# Shaping a minibinder against a Staphylococcaceae helix-turn-helix regulator

The starting design was a 66-residue helical minibinder that had no reliably modelled position on its target, a helix-turn-helix transcriptional regulator from Staphylococcaceae. All structures here were computed, and every verdict on binding is a prediction drawn from them, not a measurement.

Target sequence: MTELTLKEWRSRRNLTQPELAKRVGISPSTYNIWENNPEIIKPKDAFKIAKALMVSIDEIIFLKEESYFKYVLVEDKEKVAT

Starting design: SAERRELEAAGEQLLREFPRVRRNRRVARLLRRSWQQRLRAVDRGRVDPENALFWFKHAVRRAERQ

Predicted complex (target, then binder):
Amino acid sequence: MTELTLKEWRSRRNLTQPELAKRVGISPSTYNIWENNPEIIKPKDAFKIAKALMVSIDEIIFLKEESYFKYVLVEDKEKVAT
Amino acid sequence: SAERRELEAAGEQLLREFPRVRRNRRVARLLRRSWQQRLRAVDRGRVDPENALFWFKHAVRRAERQ
């Protein structure tokens, strides 16, 4: 399962912030605030964003620290294998 | 408060609920730090308690899939 941040998913879909905001039904400034502060996004709005990005909400990383879990798990598997 | 302690305990229960997360001490430690940061945001009035728990569960489920 591919898991990316909001910014990374938006970039993968080749969307600007205003374009994604329009799909979600919010202002570009609101979306900009959310993309830079994803912890404040309410669950209802996060589901709208996931729909607009055509991904499951489970595929979106909403906090920067959480993106490191993927690399930590890969690193641990490599250390155990040696 | 009792409500604050209950919130904290709910996050800790999520770490025990998911077997791969529970067994990987490094991942569990990182998730617990994330939970403490979310609790601080709740304490400062930035985030509702229910939303903090929702997003933490989302993070734990993602880590469990890794």

Each variant made one swap in the running best and was compared with it.

## Helix 4 and the target's Pro38–Pro43 stretch

W55H, in the binder's helix 4, outperformed the starting design in silico. The binder now had a defined pose, with His55 hydrogen-bonding to the backbone of target Pro38 and Ile41 and packing against target Glu39 and Phe62. Histidine's compact ring has two nitrogens, which probably suits a site lined with backbone polar groups. This variant became the running best.

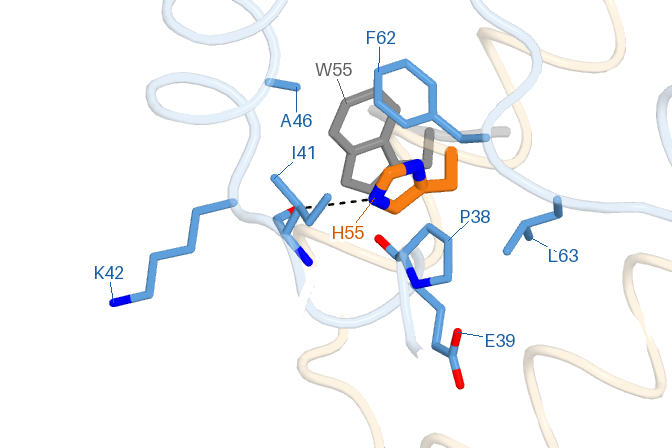
W55H near target Pro38, Glu39, Ile41 and Phe62, with the old side chain gray, the new one orange and target residues blue. These views use one predicted model apiece and draw its polar contacts as dashes; the text counts only contacts that most of the models share.

E50I, earlier in that helix, was a far poorer predicted binder. Glu50 had only grazed target Pro43, yet with isoleucine the model no longer placed the binder confidently. So light a contact does not explain the loss.

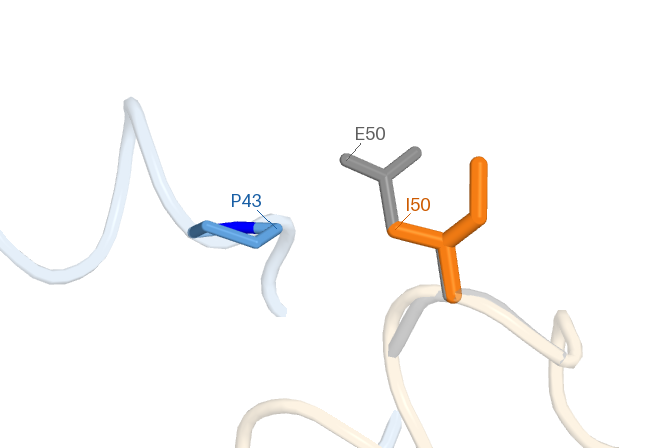
E50I laid onto the earlier design's pose, beside target Pro43.

N51S outperformed the running best by a wide margin in silico. Asn51 had hydrogen-bonded to the backbone of target Ile40 and leaned on target Lys42, whereas Ser51 just brushed the target from Glu39 to Pro43. Elsewhere, binder Arg46 gained packing and a salt bridge with target Glu39, and binder Arg65 reached target Met1. The smaller side chain may have let the helix settle better. W55H/N51S was carried forward.

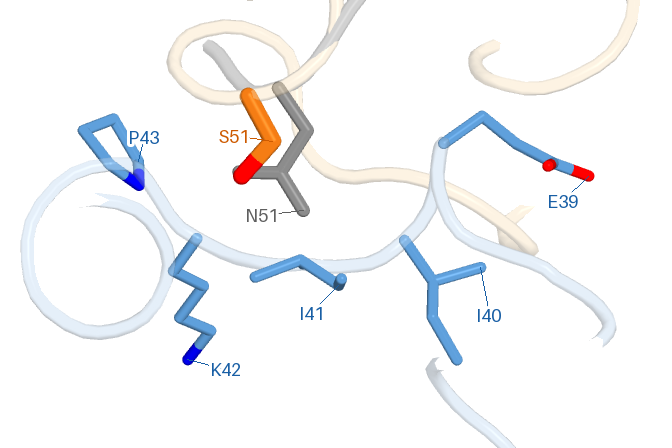
N51S beside target Glu39, Ile40, Ile41, Lys42 and Pro43.

## Charged and packing contacts on helices 3 and 4

R62A, in helix 4, underperformed badly in silico. Arg62 had formed salt bridges with target Glu3 and Glu66 and packed on target Ile61. Alanine touched target Tyr68 instead, and the pose shifted: binder Leu31 moved from target Phe69 to Tyr71, and binder Arg38 traded target Glu65 for Glu39. The long, positive side chain probably anchored the original arrangement.

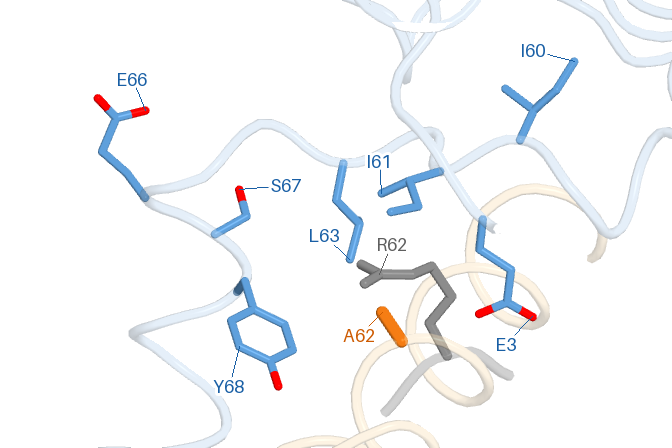
R62A with target Glu3, Ile61, Glu66 and Tyr68.

With E50Y, predicted binding was much poorer. Tyrosine packed against target Pro43, as Glu50 did in the running best, so the contacts offer no explanation. Like isoleucine, it removed a negative charge and added hydrophobic surface, either of which might matter.

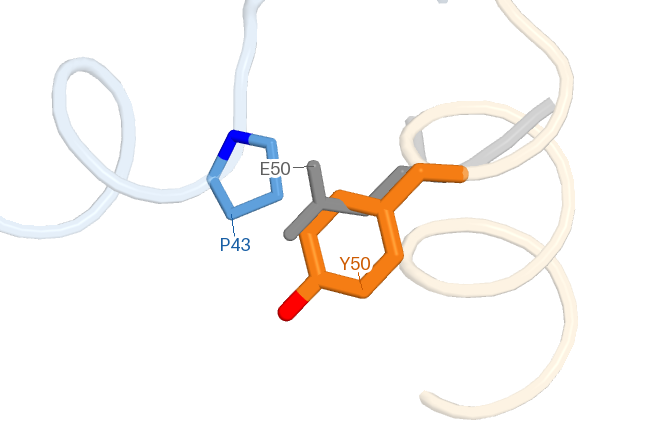
E50Y beside target Pro43.

R61K, in helix 4, left predicted binding about level. Lysine kept the salt bridge that Arg61 made with target Asp58, suggesting that either long, positive side chain can serve. Binder Arg26 lost its packing on target Val72 at no evident cost. The running best retained Arg61.

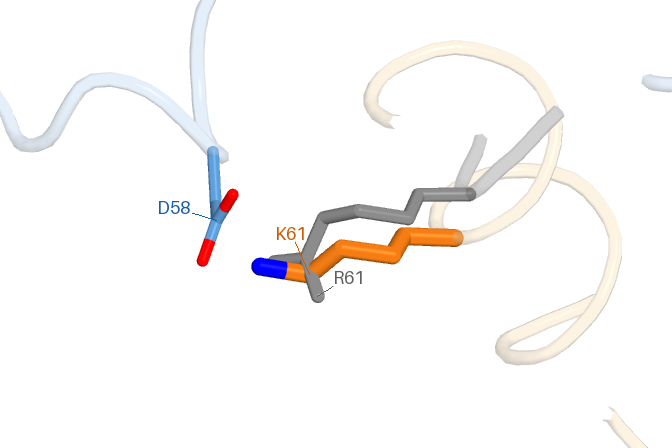
R61K beside target Asp58.

L31Y, in helix 3, gave a poorer predicted binder. Leu31 had rested on target Phe69, while the larger tyrosine met target Tyr68. Binder Val27 gained contact with target Val72, but binder His58 lost its packing on target Ile57, and binder Arg65 its salt bridge to target Asp58. A poor fit on one helix may thus have disturbed the other.

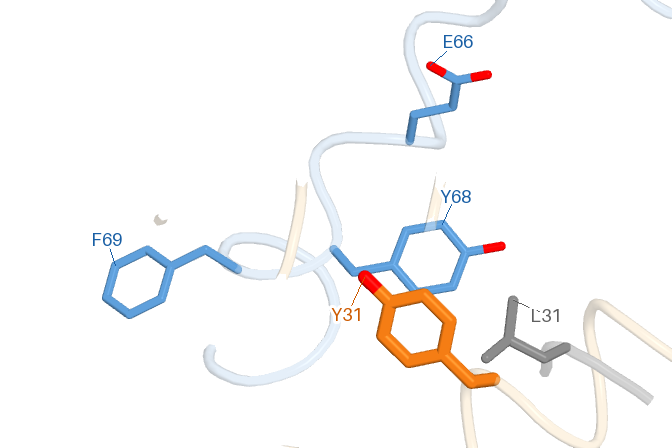
L31Y with target Glu66, Tyr68 and Phe69.

R65Q, at the end of helix 4, underperformed heavily in silico. Arg65 had packed on target Met1 and Asp58, formed salt bridges with target Glu3 and Asp58, and hydrogen-bonded to the latter's backbone. Glutamine, shorter and neutral, only skimmed target Met1. This acidic patch appears to need both charge and reach.

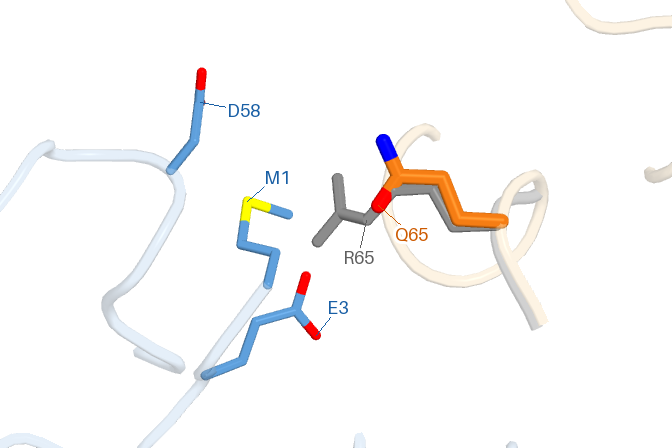
R65Q with target Met1, Glu3 and Asp58.

## The target-facing side of helix 4

H55W, restoring the original residue with Ser51 now present, was a much poorer predicted binder. Tryptophan kept the backbone hydrogen bond to target Ile41 and the packing on target Glu39 and Phe62, and added packing on target Ile41 and Ala46. However, the bond to target Pro38 disappeared, binder Phe54 left target Ala46, and binder Arg65 lost its salt bridge to target Asp58. The bigger ring seems to have gained contacts at its neighbours' expense.

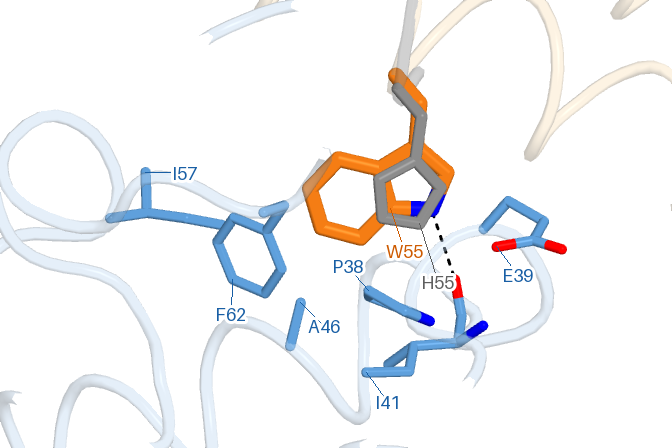
H55W among target Pro38, Glu39, Ile41, Ala46 and Phe62.

E50F fell far behind the running best in silico. Where Glu50 had packed on target Pro43, phenylalanine left the binder without a dependable pose. Aromatic rings often stack well on proline, but the results here suggest a preference for glutamate's charge or polarity.

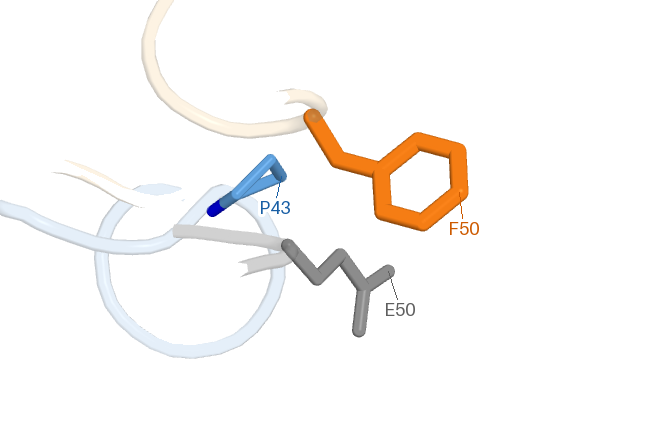
E50F beside target Pro43.

H58M made little difference to predicted binding. His58 had hydrogen-bonded to the backbone of target Ile57 and Ile60 and packed on target Ile57 and Phe62. Methionine kept only the Ile57 packing, and binder Arg26 lost touch with target Val72. The hydrogen bonds were apparently dispensable, though His58 stayed in the running best.

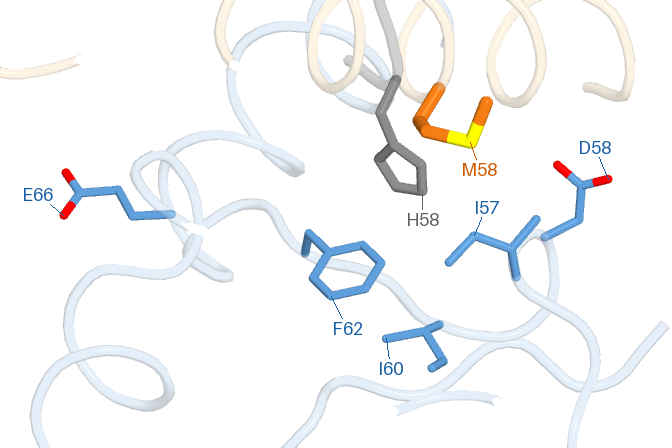
H58M with target Ile57, Ile60 and Phe62.

R61V underperformed in silico. Short, uncharged valine made no lasting target contact in place of Arg61's salt bridge to target Asp58. Since lysine had been tolerated, the likely requirement is a positive charge that reaches that aspartate.

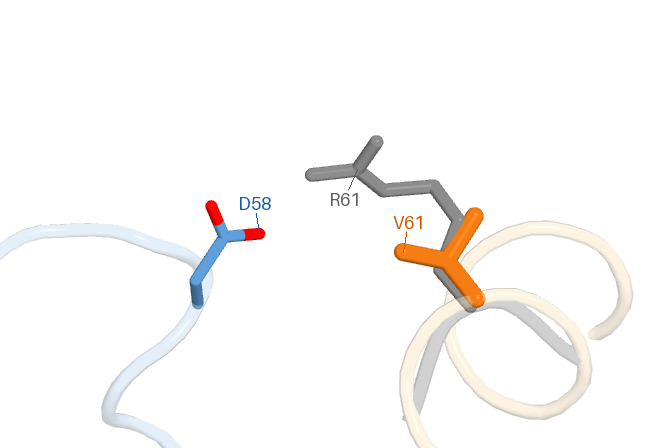
R61V beside target Asp58.

## Positions across helices 2, 3 and 4

R20A, in helix 2, proved a poorer predicted binder. Neither residue touched the target consistently, so the effect was presumably indirect. Binder Arg26 lost contact with target Val72, binder Arg38 lost its salt bridge to target Glu65, and binder Arg46 came close to the like-charged target Lys64.

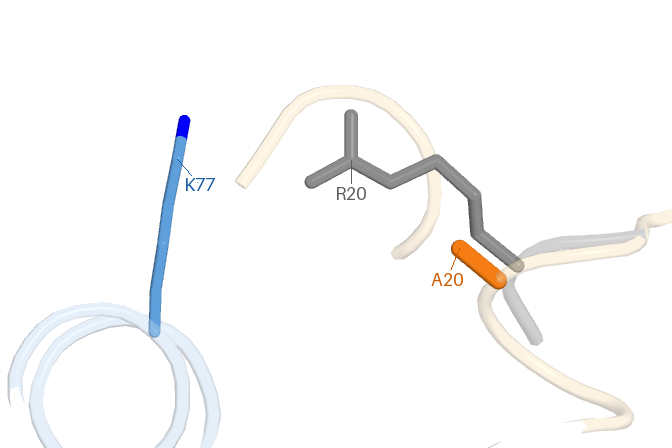
R20A with target Lys77.

H58N performed about as well as the running best in silico. Asparagine gave up histidine's hydrogen bonds and packing and merely brushed target Glu66. Binder Arg62 picked up a hydrogen bond to the backbone of target Ile60, perhaps compensating, while binder Arg65 lost its packing on target Met1 and its salt bridge to target Asp58. The swap was not kept.

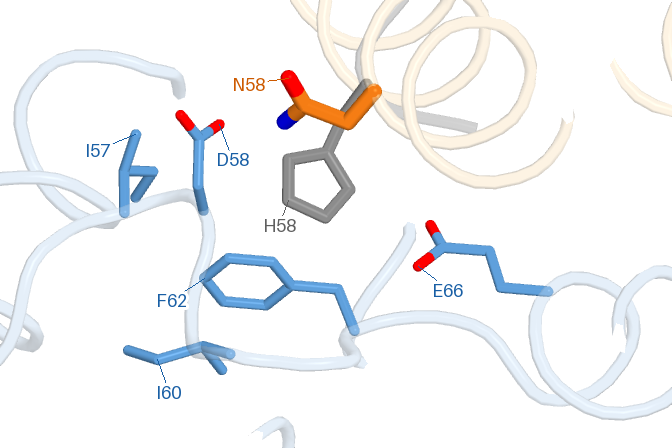
H58N with target Ile57, Ile60, Phe62 and Glu66.

S51D produced a far poorer predicted binder. Ser51 had sat lightly against the target from Glu39 to Pro43, and with aspartate no confident placement emerged. A larger, negative side chain may be hard to accommodate near backbone carbonyls and target Glu39, even with target Lys42 nearby.

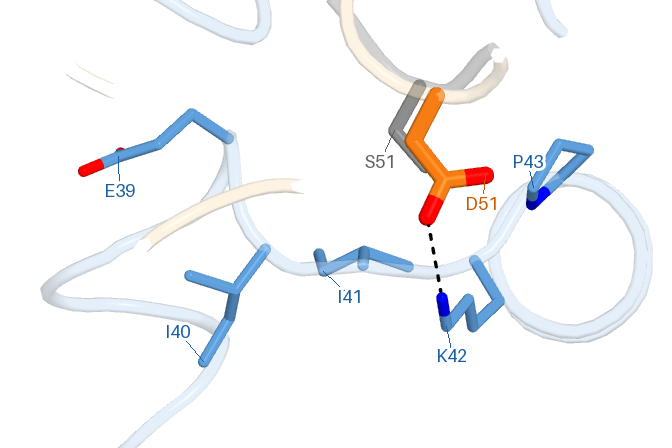
S51D beside target Glu39, Ile40, Ile41, Lys42 and Pro43.

L31I underperformed sharply in silico. Isoleucine still packed on target Phe69, as leucine had, and the only contact lost was between binder Arg65 and target Met1. That hardly accounts for so large a drop. Branching nearer the backbone may have suited the helix or its packing less well.

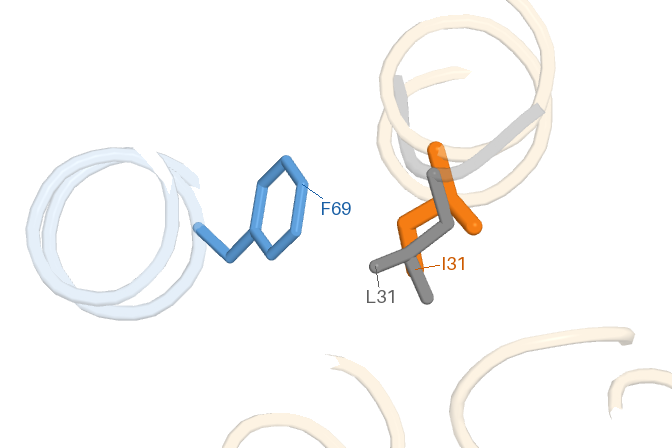
L31I beside target Phe69.

## The whole interface

The best design overall was W55H/N51S, a far better predicted binder than the start, with a confidently modelled interface.

Final design: SAERRELEAAGEQLLREFPRVRRNRRVARLLRRSWQQRLRAVDRGRVDPESALFHFKHAVRRAERQ

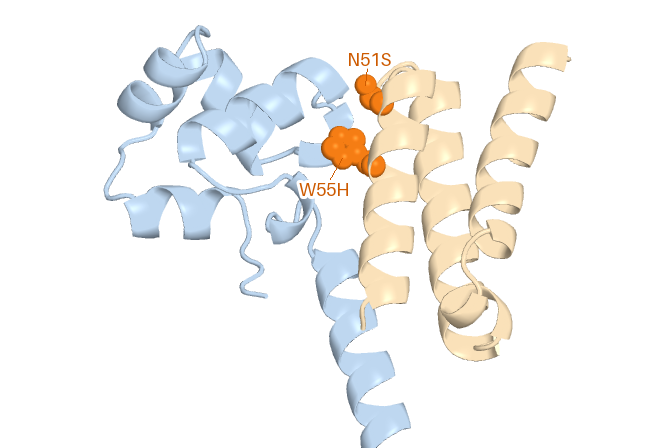
The final complex, with the target pale blue, the binder pale orange and the side chains that differ from the start as orange spheres.

The predictions favored a binder whose helix 4 carried most of the interface. Against the target's Pro38–Pro43 stretch, they preferred small, neutral serine at binder position 51, backbone-bonding histidine at 55 and glutamate at 50. Binder Phe54 covered target Pro43, Ala46, Phe47 and Ile57, though it was never swapped. Binder position 58 was permissive, accepting histidine, methionine or asparagine.

Target Glu3, Asp58 and Glu66 called for long, positive side chains: arginine at binder positions 62 and 65, and arginine or lysine at 61. On helix 3, leucine was favored at position 31 against target Phe69. Its untested neighbours Arg26, Val27 and Leu30 extended the packing to target Val72 and Leu73, while binder Arg38 paired with target Glu65. Binder Arg20 was worth keeping despite having no steady contact.

The predictions argued against hydrophobic or aromatic replacements at binder position 50, asparagine or aspartate at 51, tryptophan at 55, tyrosine or isoleucine at 31, and loss of positive charge at 61, 62 or 65.